# Antibody variants against sporulation protein YabP

The starting design is an antibody Fv that sits against several strands and an adjoining loop of its target, the sporulation protein YabP from Oscillospiraceae. All structures and binding effects described here come from computation, not experiment.

Target sequence: MSEALMHDIVIENRKRLSATGIQNVDSYEDDCIVAQSECGEIVIKGHELKISRLSVETGDMTVDGNIDSVSYNAPKVSGSFFSRVFK

Starting design: VH: EVTLKESGPALVKPTQTLTLTCTFSGFSMDFDGVDAGWIRQPPGKALEWLANIYSKKVKAYNPSLKNRLTISKDTSKNQVVLTMTNMDPVDTATYYCARVYAGQYAVWGQGTMVTVSS VL: DIQMTQSPSSLSASVGDRVTITCLASEDIEGYLAWYQQKPGKAPKLLIYAASNLESGVPSRFSGSGSGTDYTLTISSLQPEDFATYYCQQDYILEYTFGGGTKVEIK

Backbone model:
């Protein structure tokens, strides 16, 4: 018996971000972390960012540091229709 | 049931590079999602953490050995590989690989003894 | 990195005794601590995860407690098969640290 995995983010004092439903970490820099989730690509920007916990198998990630912003990029659609229309 | 097996040379000469391979079997998930680590234990001494790999791109190393260690995955072979450069007799130890699950080493290999001697 | 100080380094006790082993972290690790048992010639075996959760198949005489920097493994009634070396390990950050180990000898 299992529920579908959910994606949640909790940010504490802009110093710690805890996330669930993480599928992969694509980029890890001290000012920018990019990860994939069930809800799309997550971009975490800040200063002195450090991943303090990560389990891709369970989908958990914790980031410490100075967190300036968190944004999502929607999963990219197939480009055939929109590419054709706007090119 | 996931099992792990270490492989590599039993004897290494000083200054040589050690390459150890941990082969995972008994699972059906994408290996890119498997987290793993390497731990060693000199005879009669404490466990010493060496390195972990999370995904393909997030790696962590024992700070005192960081310049000598490289950890990587070979997804096509379900393997995690550790290299350790400039081996010395003090590096004689049993080397274990282990699967990280939820932050702890839930499954360990049997270990492989590596002796560094001329 | 996070230092883990484990005490005592060894102890002797009788069957049926209550045994406690302590592990002190150099900073708050928020309960991200595991305990392992290792018998001679064998790989370590996970006993306790997240400070207090008993791994499946581990006898209920083993328990873990603690928070912040101070953690304890307790064996409520020591058995002959509990002769082993015990290690704590923090997984609060990606760079793991083991304690120095506690050798438990049965008298």
């Amino acid at each position: 018996m299992s529920e579908a995995l959910m994606h949640d983010i909790v940010i504490e004092n802009r110093k710690r971000l805890s996330a669930t439903g993480i599928q992969n970490v694509d980029s890890y820099e001290d000012d920018c972390i990019v990860a994939q989730s069930e809800c799309g690509e997550i971009v975490i920007k800040g200063h002195e960012l450090k991943i303090s916990r990560l389990s891709v198998e369970t989908g958990d990630m914790t980031v410490d540091g100075n967190i300036d912003s968190v944004s999502y990029n929607a999963p990219k659609v197939s480009g055939s229709f929109f590419s054709r229309v706007f090119k | 049931e996931v099992t792990l097996k270490e492989s590599g040379p039993a004897l290494v000469k000083p200054t040589q590079t050690l390459t150890l391979t941990c082969t995972f079997s008994g699972f059906s998930m994408d290996f890119d999602g498997v987290d793993a680590g390497w731990i060693r234990q000199p005879p009669g001494k404490a466990l010493e953490w060496l390195a972990n790999i999370y995904s393909k791109k997030v790696k962590a190393y024992n700070p005192s050995l960081k310049n000598r260690l490289t950890i990587s995955k070979d997804t096509s072979k379900n393997q995690v590989v550790l290299t350790m450069t400039n081996m010395d007799p003090v590096d004689t130890a049993t080397y274990y690989c282990a699967r990280v699950y939820a932050g702890q080493y839930a499954v360990w290999g049997q270990g492989t003894m590596v002796t560094v001697s001329s | 990195d996070i230092q883990m100080t484990q005490s005592p380094s060894s102890l002797s006790a009788s069957v049926g005794d209550r045994v406690t082993i302590t592990c002190l972290a150099s900073e708050d690790i928020e309960g991200y601590l595991a305990w392992y048992q290792q018998k001679p010639g064998k790989a370590p075996k996970l006993l306790i995860y997240a400070a207090s959760n008993l791994e499946s198949g581990v006898p209920s005489r083993f328990s873990g407690s603690g928070s912040g920097t101070d953690y304890t493994l307790t064996i409520s009634s020591l058995q002959p098969e509990d002769f082993a070396t015990y290690y704590c390990q923090q997984d609060y950050i990606l760079e793991y640290t083991f304690g120095g180990g506690t050798k438990v000898e049965i008298k």

Residues are numbered sequentially along each chain, and those marked heavy or light belong to the antibody. Heavy Val58 rests on a hydrophobic patch of target Val25, Tyr28, Ile51 and Leu54, while heavy Met29, Asp35, Arg99 and Tyr101 meet the target loop from Val56 to Thr58. Light Glu30, Asp91 and Glu95 form salt bridges with target Arg16, Arg53 and Lys50, respectively.

Each variant is built on and compared with the reference, the best design so far.

## Heavy Gly33 to Val

Heavy Gly33, in CDR-H1, only grazes target Val56 and Glu57. Assume valine replaces it. Is binding predicted to drop?

Result: No, it is predicted to rise greatly, and this variant becomes the reference. Valine packs against both residues, probably filling space that glycine leaves empty. Heavy Ser55 also gains contact with target Val56, though heavy Asp35 loses its hydrogen bond there.

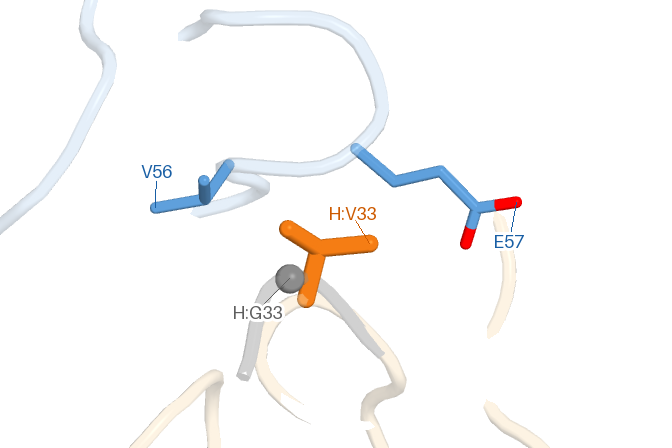
Heavy Gly33 to Val beside target Val56 and Glu57, with the old residue gray, the new one orange and the target's residues blue. These views use one predicted model apiece and draw its polar contacts as dashes; a bond that most other predictions lack is treated as absent in the text.

## Heavy Ala102 to His

Heavy Ala102, in CDR-H3, lightly brushes target Arg53 and Ser55. Is the histidine variant predicted to bind more strongly than the reference?

Result: No, more weakly. Histidine lies against target Thr58 instead, which suggests that its ring does not fit where the methyl group sits.

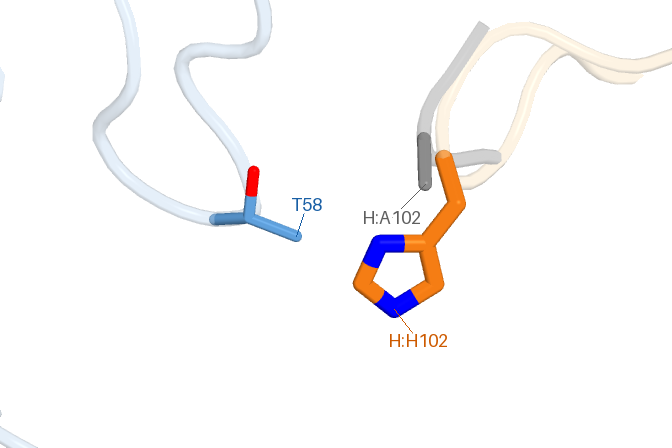
Heavy Ala102 to His, with target Thr58.

## Light Asp91 to Gln

Light Asp91, in CDR-L3, holds target Arg53 through a salt bridge and a backbone hydrogen bond. Glutamine here: keep or toss?

Result: Toss; predicted binding worsens. Glutamine hardly reaches the arginine, and both bonds disappear. A neutral amide is probably a poor substitute for the negative charge.

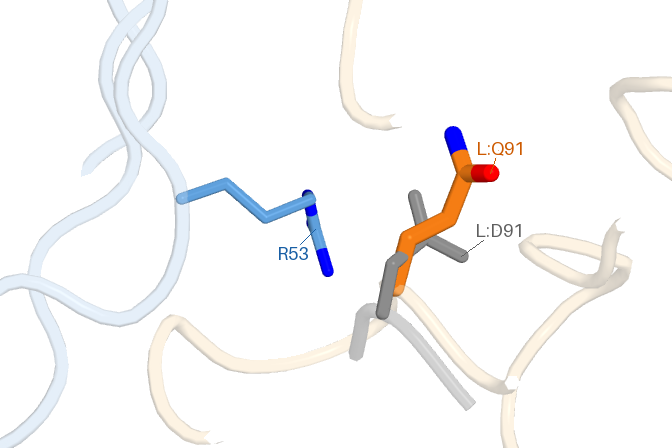
Light Asp91 to Gln, with target Arg53.

## Light Tyr32 to Thr

Light Tyr32, in CDR-L1, lies against target Arg53. Assume it becomes threonine. Is binding predicted to drop?

Result: Yes, sharply. Threonine still touches the arginine, but light Asp91 loses both of its bonds to it. The aromatic ring may hold the arginine in position for that pairing.

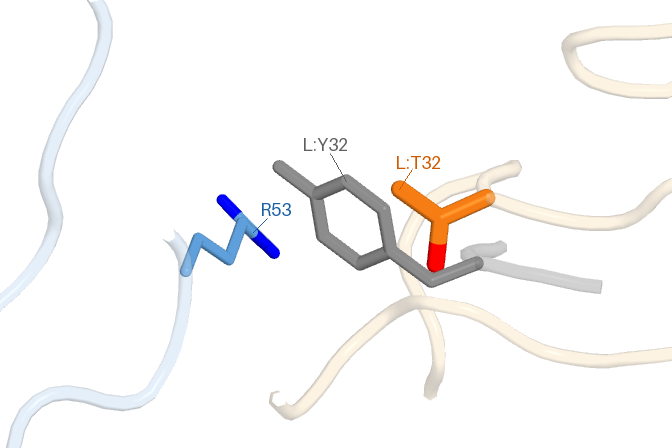
Light Tyr32 to Thr, with target Arg53.

## Light Glu30 to Gln

Light Glu30, in CDR-L1, forms a salt bridge with target Arg16. Is the glutamine variant a stronger predicted binder than the reference?

Result: No, weaker. A hydrogen bond replaces the salt bridge, and added packing by light Tyr92 and Leu94 does not compensate. Glutamine and glutamate are similar in shape, so the charge is probably what matters.

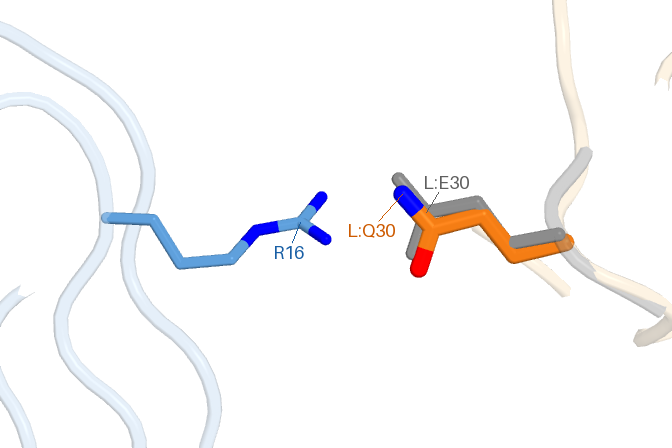
Light Glu30 to Gln, with target Arg16.

## Heavy Tyr101 to His and light Glu95 to Tyr

Heavy Tyr101, in CDR-H3, covers target Glu57 and Thr58, while light Glu95, in CDR-L3, pairs with target Lys50. Histidine and tyrosine in their places: keep or toss?

Result: Toss; computed binding worsens. Histidine trades the packing for a hydrogen bond to target Glu57, and the new tyrosine finds no lasting contact. Either loss could be responsible.

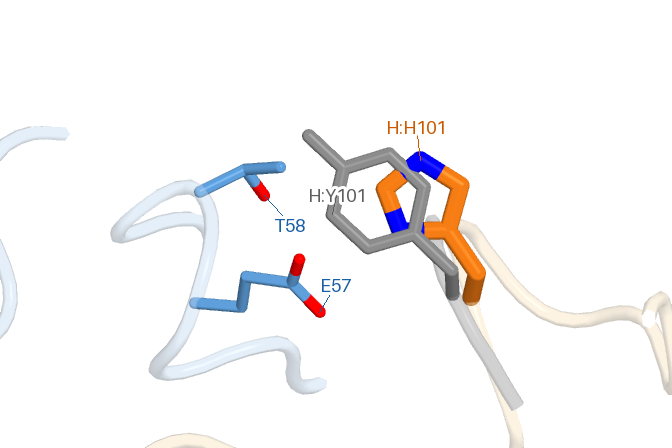
Heavy Tyr101 to His, with target Glu57 and Thr58.

## Heavy Ala102 to Leu

Heavy Ala102 sits just within reach of target Arg53 and Ser55. Assume leucine takes its place. Is binding predicted to drop?

Result: Yes, it is predicted to drop. Like histidine, leucine settles against target Thr58. Two chemically different, larger side chains both fare worse, which points to limited room.

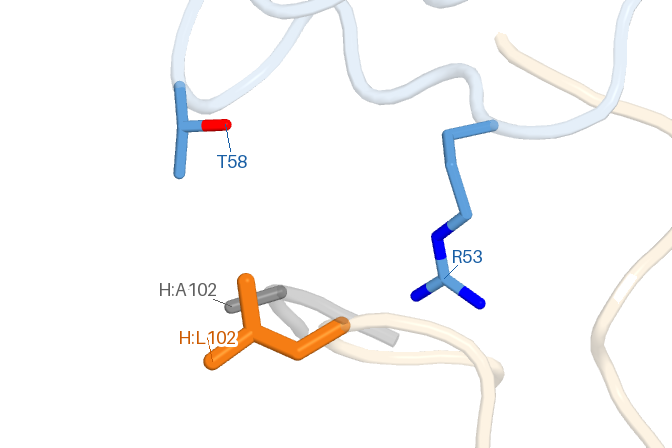
Heavy Ala102 to Leu, with target Arg53 and Thr58.

## Heavy Ser55 to Gly

Heavy Ser55, in CDR-H2, rests against target Val56. Is the glycine variant expected to bind more strongly than the reference?

Result: Yes, and it becomes the reference. Glycine only skims target Asn24 and Val56, but heavy Asp32 and Asp35 gain hydrogen bonds to them, respectively. Heavy Met29 gains packing against target Glu57 as heavy Val33 loses it, and light Glu95 loses its salt bridge. Removing the side chain may let CDR-H1 settle more favorably.

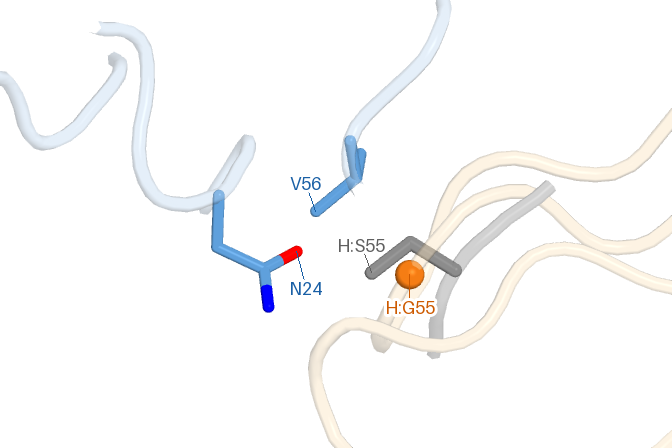
Heavy Ser55 to Gly, with target Asn24 and Val56.

## Heavy Asp35 to Met and heavy Val100 to Tyr

Heavy Asp35, in CDR-H1, touches target Ser55 and Val56 and hydrogen-bonds to the target backbone at Val56 and Glu57. Heavy Val100, in CDR-H3, grazes that glutamate. Methionine and tyrosine here: keep or toss?

Result: Toss; predicted binding is far worse. The complex cannot be modelled reliably, so the new contacts are unknown. Lost hydrogen bonds and added bulk are both plausible causes.

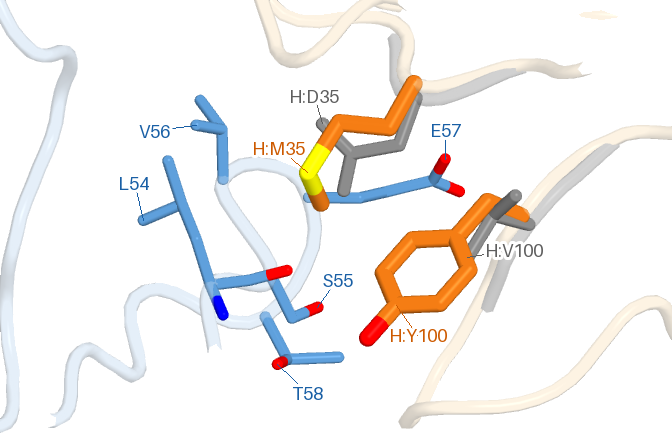
Heavy Asp35 to Met and heavy Val100 to Tyr, laid onto the reference pose beside target Leu54 through Thr58.

## Light Tyr32 to Asp

Light Tyr32 leans on the positively charged target Arg53. Assume aspartate is introduced. Is binding predicted to drop?

Result: Yes, it is predicted to weaken, even though aspartate forms a salt bridge with the arginine. Together with the threonine variant, this suggests that a broad aromatic face serves better here than a small polar group, even a charged one.

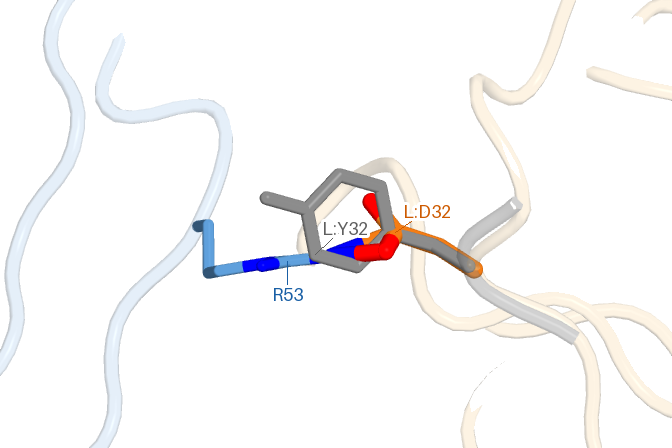
Light Tyr32 to Asp, with target Arg53.

## Heavy Lys57 to Ile and light Tyr32 to Trp

Heavy Lys57, in CDR-H2, contacts target Asp26, and light Tyr32 contacts target Arg53. With isoleucine and tryptophan, is the variant a stronger predicted binder?

Result: Yes, stronger, and both changes enter the reference. Isoleucine spreads across target Val25, Asp26 and Ser27, while tryptophan keeps a ring against the arginine. Wider packing on the strand or the larger ring could explain the gain, but neither is tested alone.

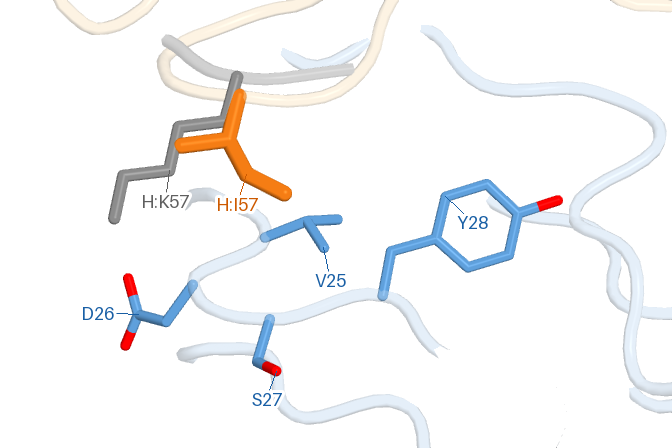
Heavy Lys57 to Ile, with target Val25, Asp26, Ser27 and Tyr28.

## Heavy Asp30 to Tyr

Heavy Asp30, in CDR-H1, has no consistent contact with the target. Tyrosine here: keep or toss?

Result: Toss; modelled binding worsens. Tyrosine finds no partner either, and heavy Met29, Asp32 and Asp35 lose contacts with target Glu57, Asn24 and Ser55, respectively. The effect is probably indirect, acting through the shape of CDR-H1.

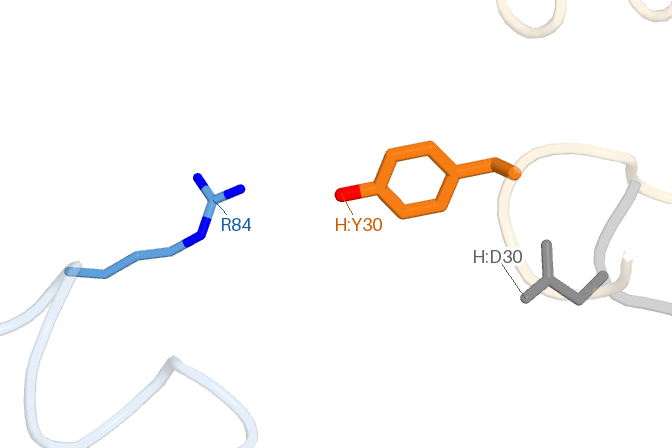
Heavy Asp30 to Tyr, with target Arg84 and the reference laid onto the variant's pose.

## Heavy Val100 to Ile

Heavy Val100 makes only glancing contact with target Glu57. Assume it becomes isoleucine. Is binding predicted to drop?

Result: No, it is predicted to stay about level, and the reference retains valine. Isoleucine touches the glutamate just as lightly, so its extra carbon seems to add little.

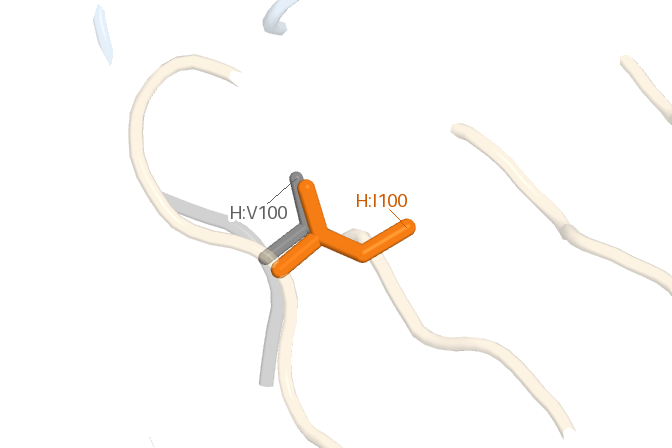
Heavy Val100 to Ile, with no target residue near enough to draw.

## Heavy Asp35 to Ala and heavy Lys56 to Asn

Heavy Asp35 bonds to the target loop's backbone but lies near the like charge of target Glu57. Heavy Lys56, in CDR-H2, has packing and a backbone hydrogen bond with target Asn24, plus a salt bridge to target Asp26. Do alanine and asparagine make a stronger predicted binder?

Result: No, weaker. Neither new residue stays in contact, and heavy Asp32 loses its bond to target Asn24. Any relief of charge repulsion appears to be outweighed, though the two changes' shares are unknown.

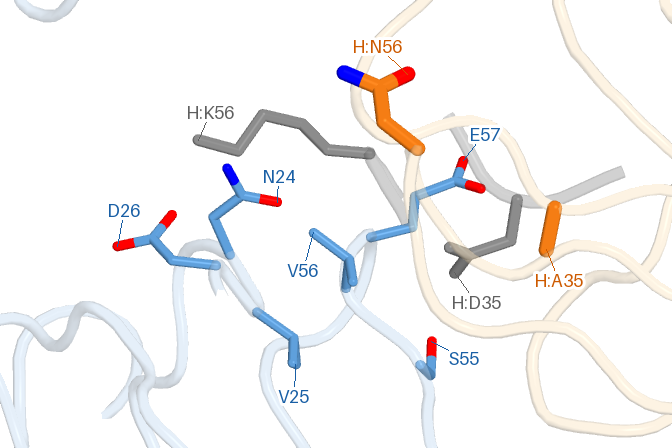
Heavy Asp35 to Ala and heavy Lys56 to Asn, with target Asn24 through Asp26 and Ser55 through Glu57.

## Heavy Val33 to Ala and heavy Lys56 to Asn

Heavy Val33 presses on target Val56 and shares a backbone hydrogen bond with target Glu57. Heavy Lys56 engages target Asn24 and Asp26. Alanine and asparagine here: keep or toss?

Result: Toss; predicted binding worsens. Alanine scarcely reaches the target loop, and asparagine only brushes target Asn24. Reduced packing and lost polar bonds may both contribute.

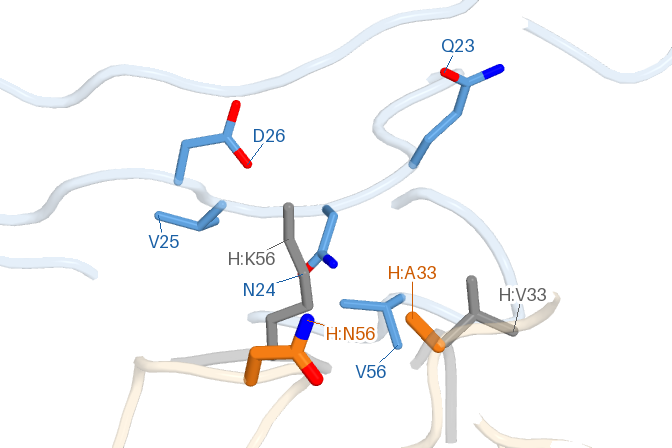
Heavy Val33 to Ala and heavy Lys56 to Asn, with target Gln23 through Asp26 and Val56.

## Heavy Gly55 to Leu

Heavy Gly55 skims target Asn24 and Val56. Assume leucine is introduced. Is binding predicted to drop?

Result: Yes, steeply. Leucine packs against target Asn24, Leu54 and Val56, but heavy Met29, Asp32 and Asp35 all lose contacts. Glycine outperforms both serine and leucine, so a side chain here probably props its neighbors away from the target.

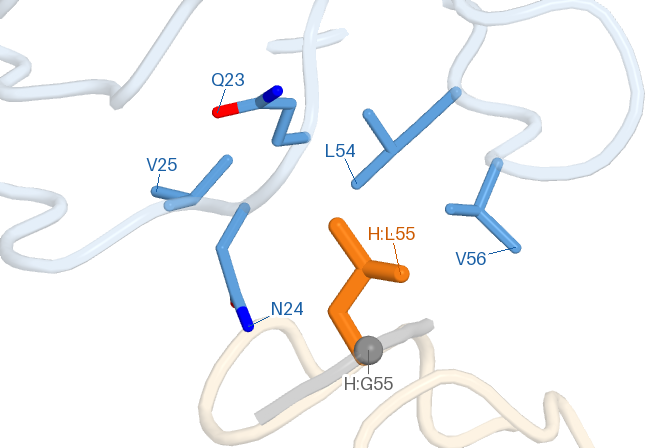
Heavy Gly55 to Leu, with target Gln23, Asn24, Val25, Leu54 and Val56.

## Light Ile93 to Asn

Light Ile93, in CDR-L3, has marginal contact with target Ser52. Is the asparagine variant a stronger predicted binder than the reference?

Result: No, roughly equivalent, and isoleucine stays. Asparagine's contact is equally faint, suggesting that this side chain contributes little whether hydrophobic or polar.

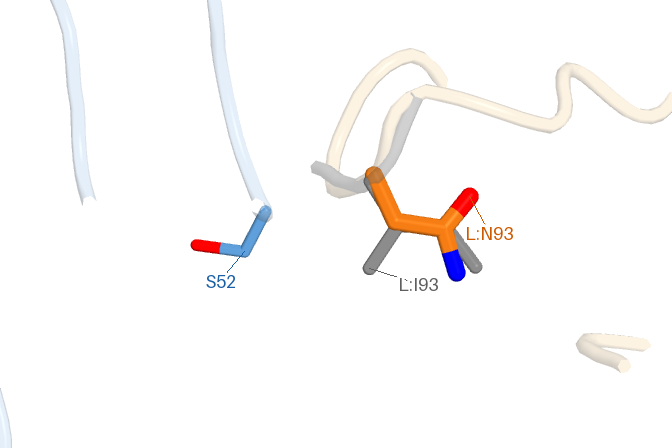
Light Ile93 to Asn, with target Ser52.

## Heavy Tyr54 to Trp and light Trp32 to Tyr

Heavy Tyr54, in CDR-H2, rests on target Leu54, and light Trp32 on target Arg53. Exchanging the two ring types: keep or toss?

Result: Either; predicted binding is about the same, so the reference stands. Both rings keep their partners, and heavy Trp54 adds a hydrogen bond to the backbone of target Leu54, while heavy Asp35 and light Leu94 lose some packing. The changes may each be neutral or may cancel.

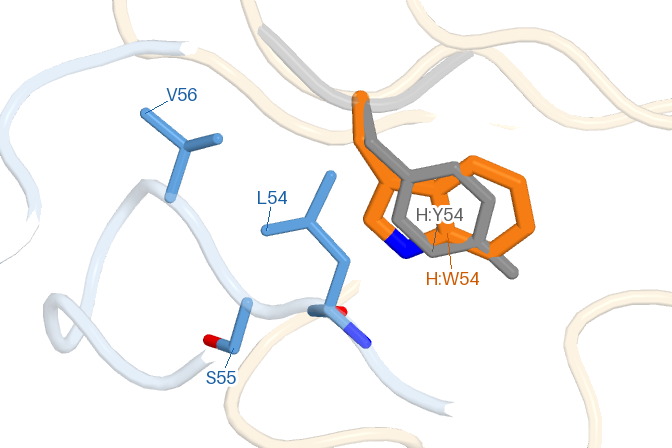
Heavy Tyr54 to Trp, with target Leu54, Ser55 and Val56.

## The resulting design

The best design overall combines heavy Gly33 to Val, heavy Ser55 to Gly, heavy Lys57 to Ile and light Tyr32 to Trp. It is predicted to bind far better than the start, and its interface is modelled with confidence.

Final design: VH: EVTLKESGPALVKPTQTLTLTCTFSGFSMDFDVVDAGWIRQPPGKALEWLANIYGKIVKAYNPSLKNRLTISKDTSKNQVVLTMTNMDPVDTATYYCARVYAGQYAVWGQGTMVTVSS VL: DIQMTQSPSSLSASVGDRVTITCLASEDIEGWLAWYQQKPGKAPKLLIYAASNLESGVPSRFSGSGSGTDYTLTISSLQPEDFATYYCQQDYILEYTFGGGTKVEIK

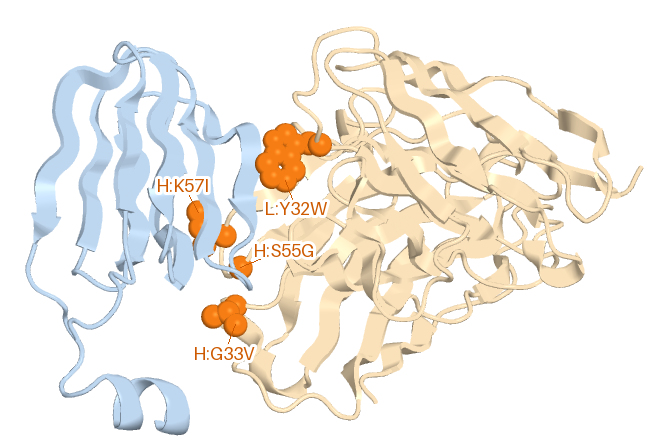
The whole final complex, with the target pale blue, the antibody pale orange and side chains that differ from the start as orange spheres.

## What this target wants from a binder

At the target loop from Val56 to Thr58, the predictions favor valine over glycine at heavy 33. Around it, heavy Asp35 bonds to the target backbone, heavy Arg99 pairs with target Glu57 and heavy Tyr101 supplies aromatic packing.

Along target Asn24 to Tyr28, the favored design uses heavy Lys56 for charge pairing and heavy Ile57 and Val58 for hydrophobic packing. Heavy Tyr54 and light Leu94 cover the target strand around Leu54. These roles rest on modelled contacts and, for some, paired changes.

At the target's arginines, the predictions favor acids: light Glu30 for Arg16 and light Asp91 for Arg53. The latter arginine also suits an aromatic ring, tyrosine or tryptophan, at light 32.

Small residues are favored at heavy 55 (glycine) and heavy 102 (alanine), while heavy 100 tolerates isoleucine and light 93 asparagine. The predictions argue against enlarging those two small residues, neutralizing light Glu30 or Asp91, removing the ring at light 32, or assuming that heavy Asp30 is free to change because it lacks a target contact.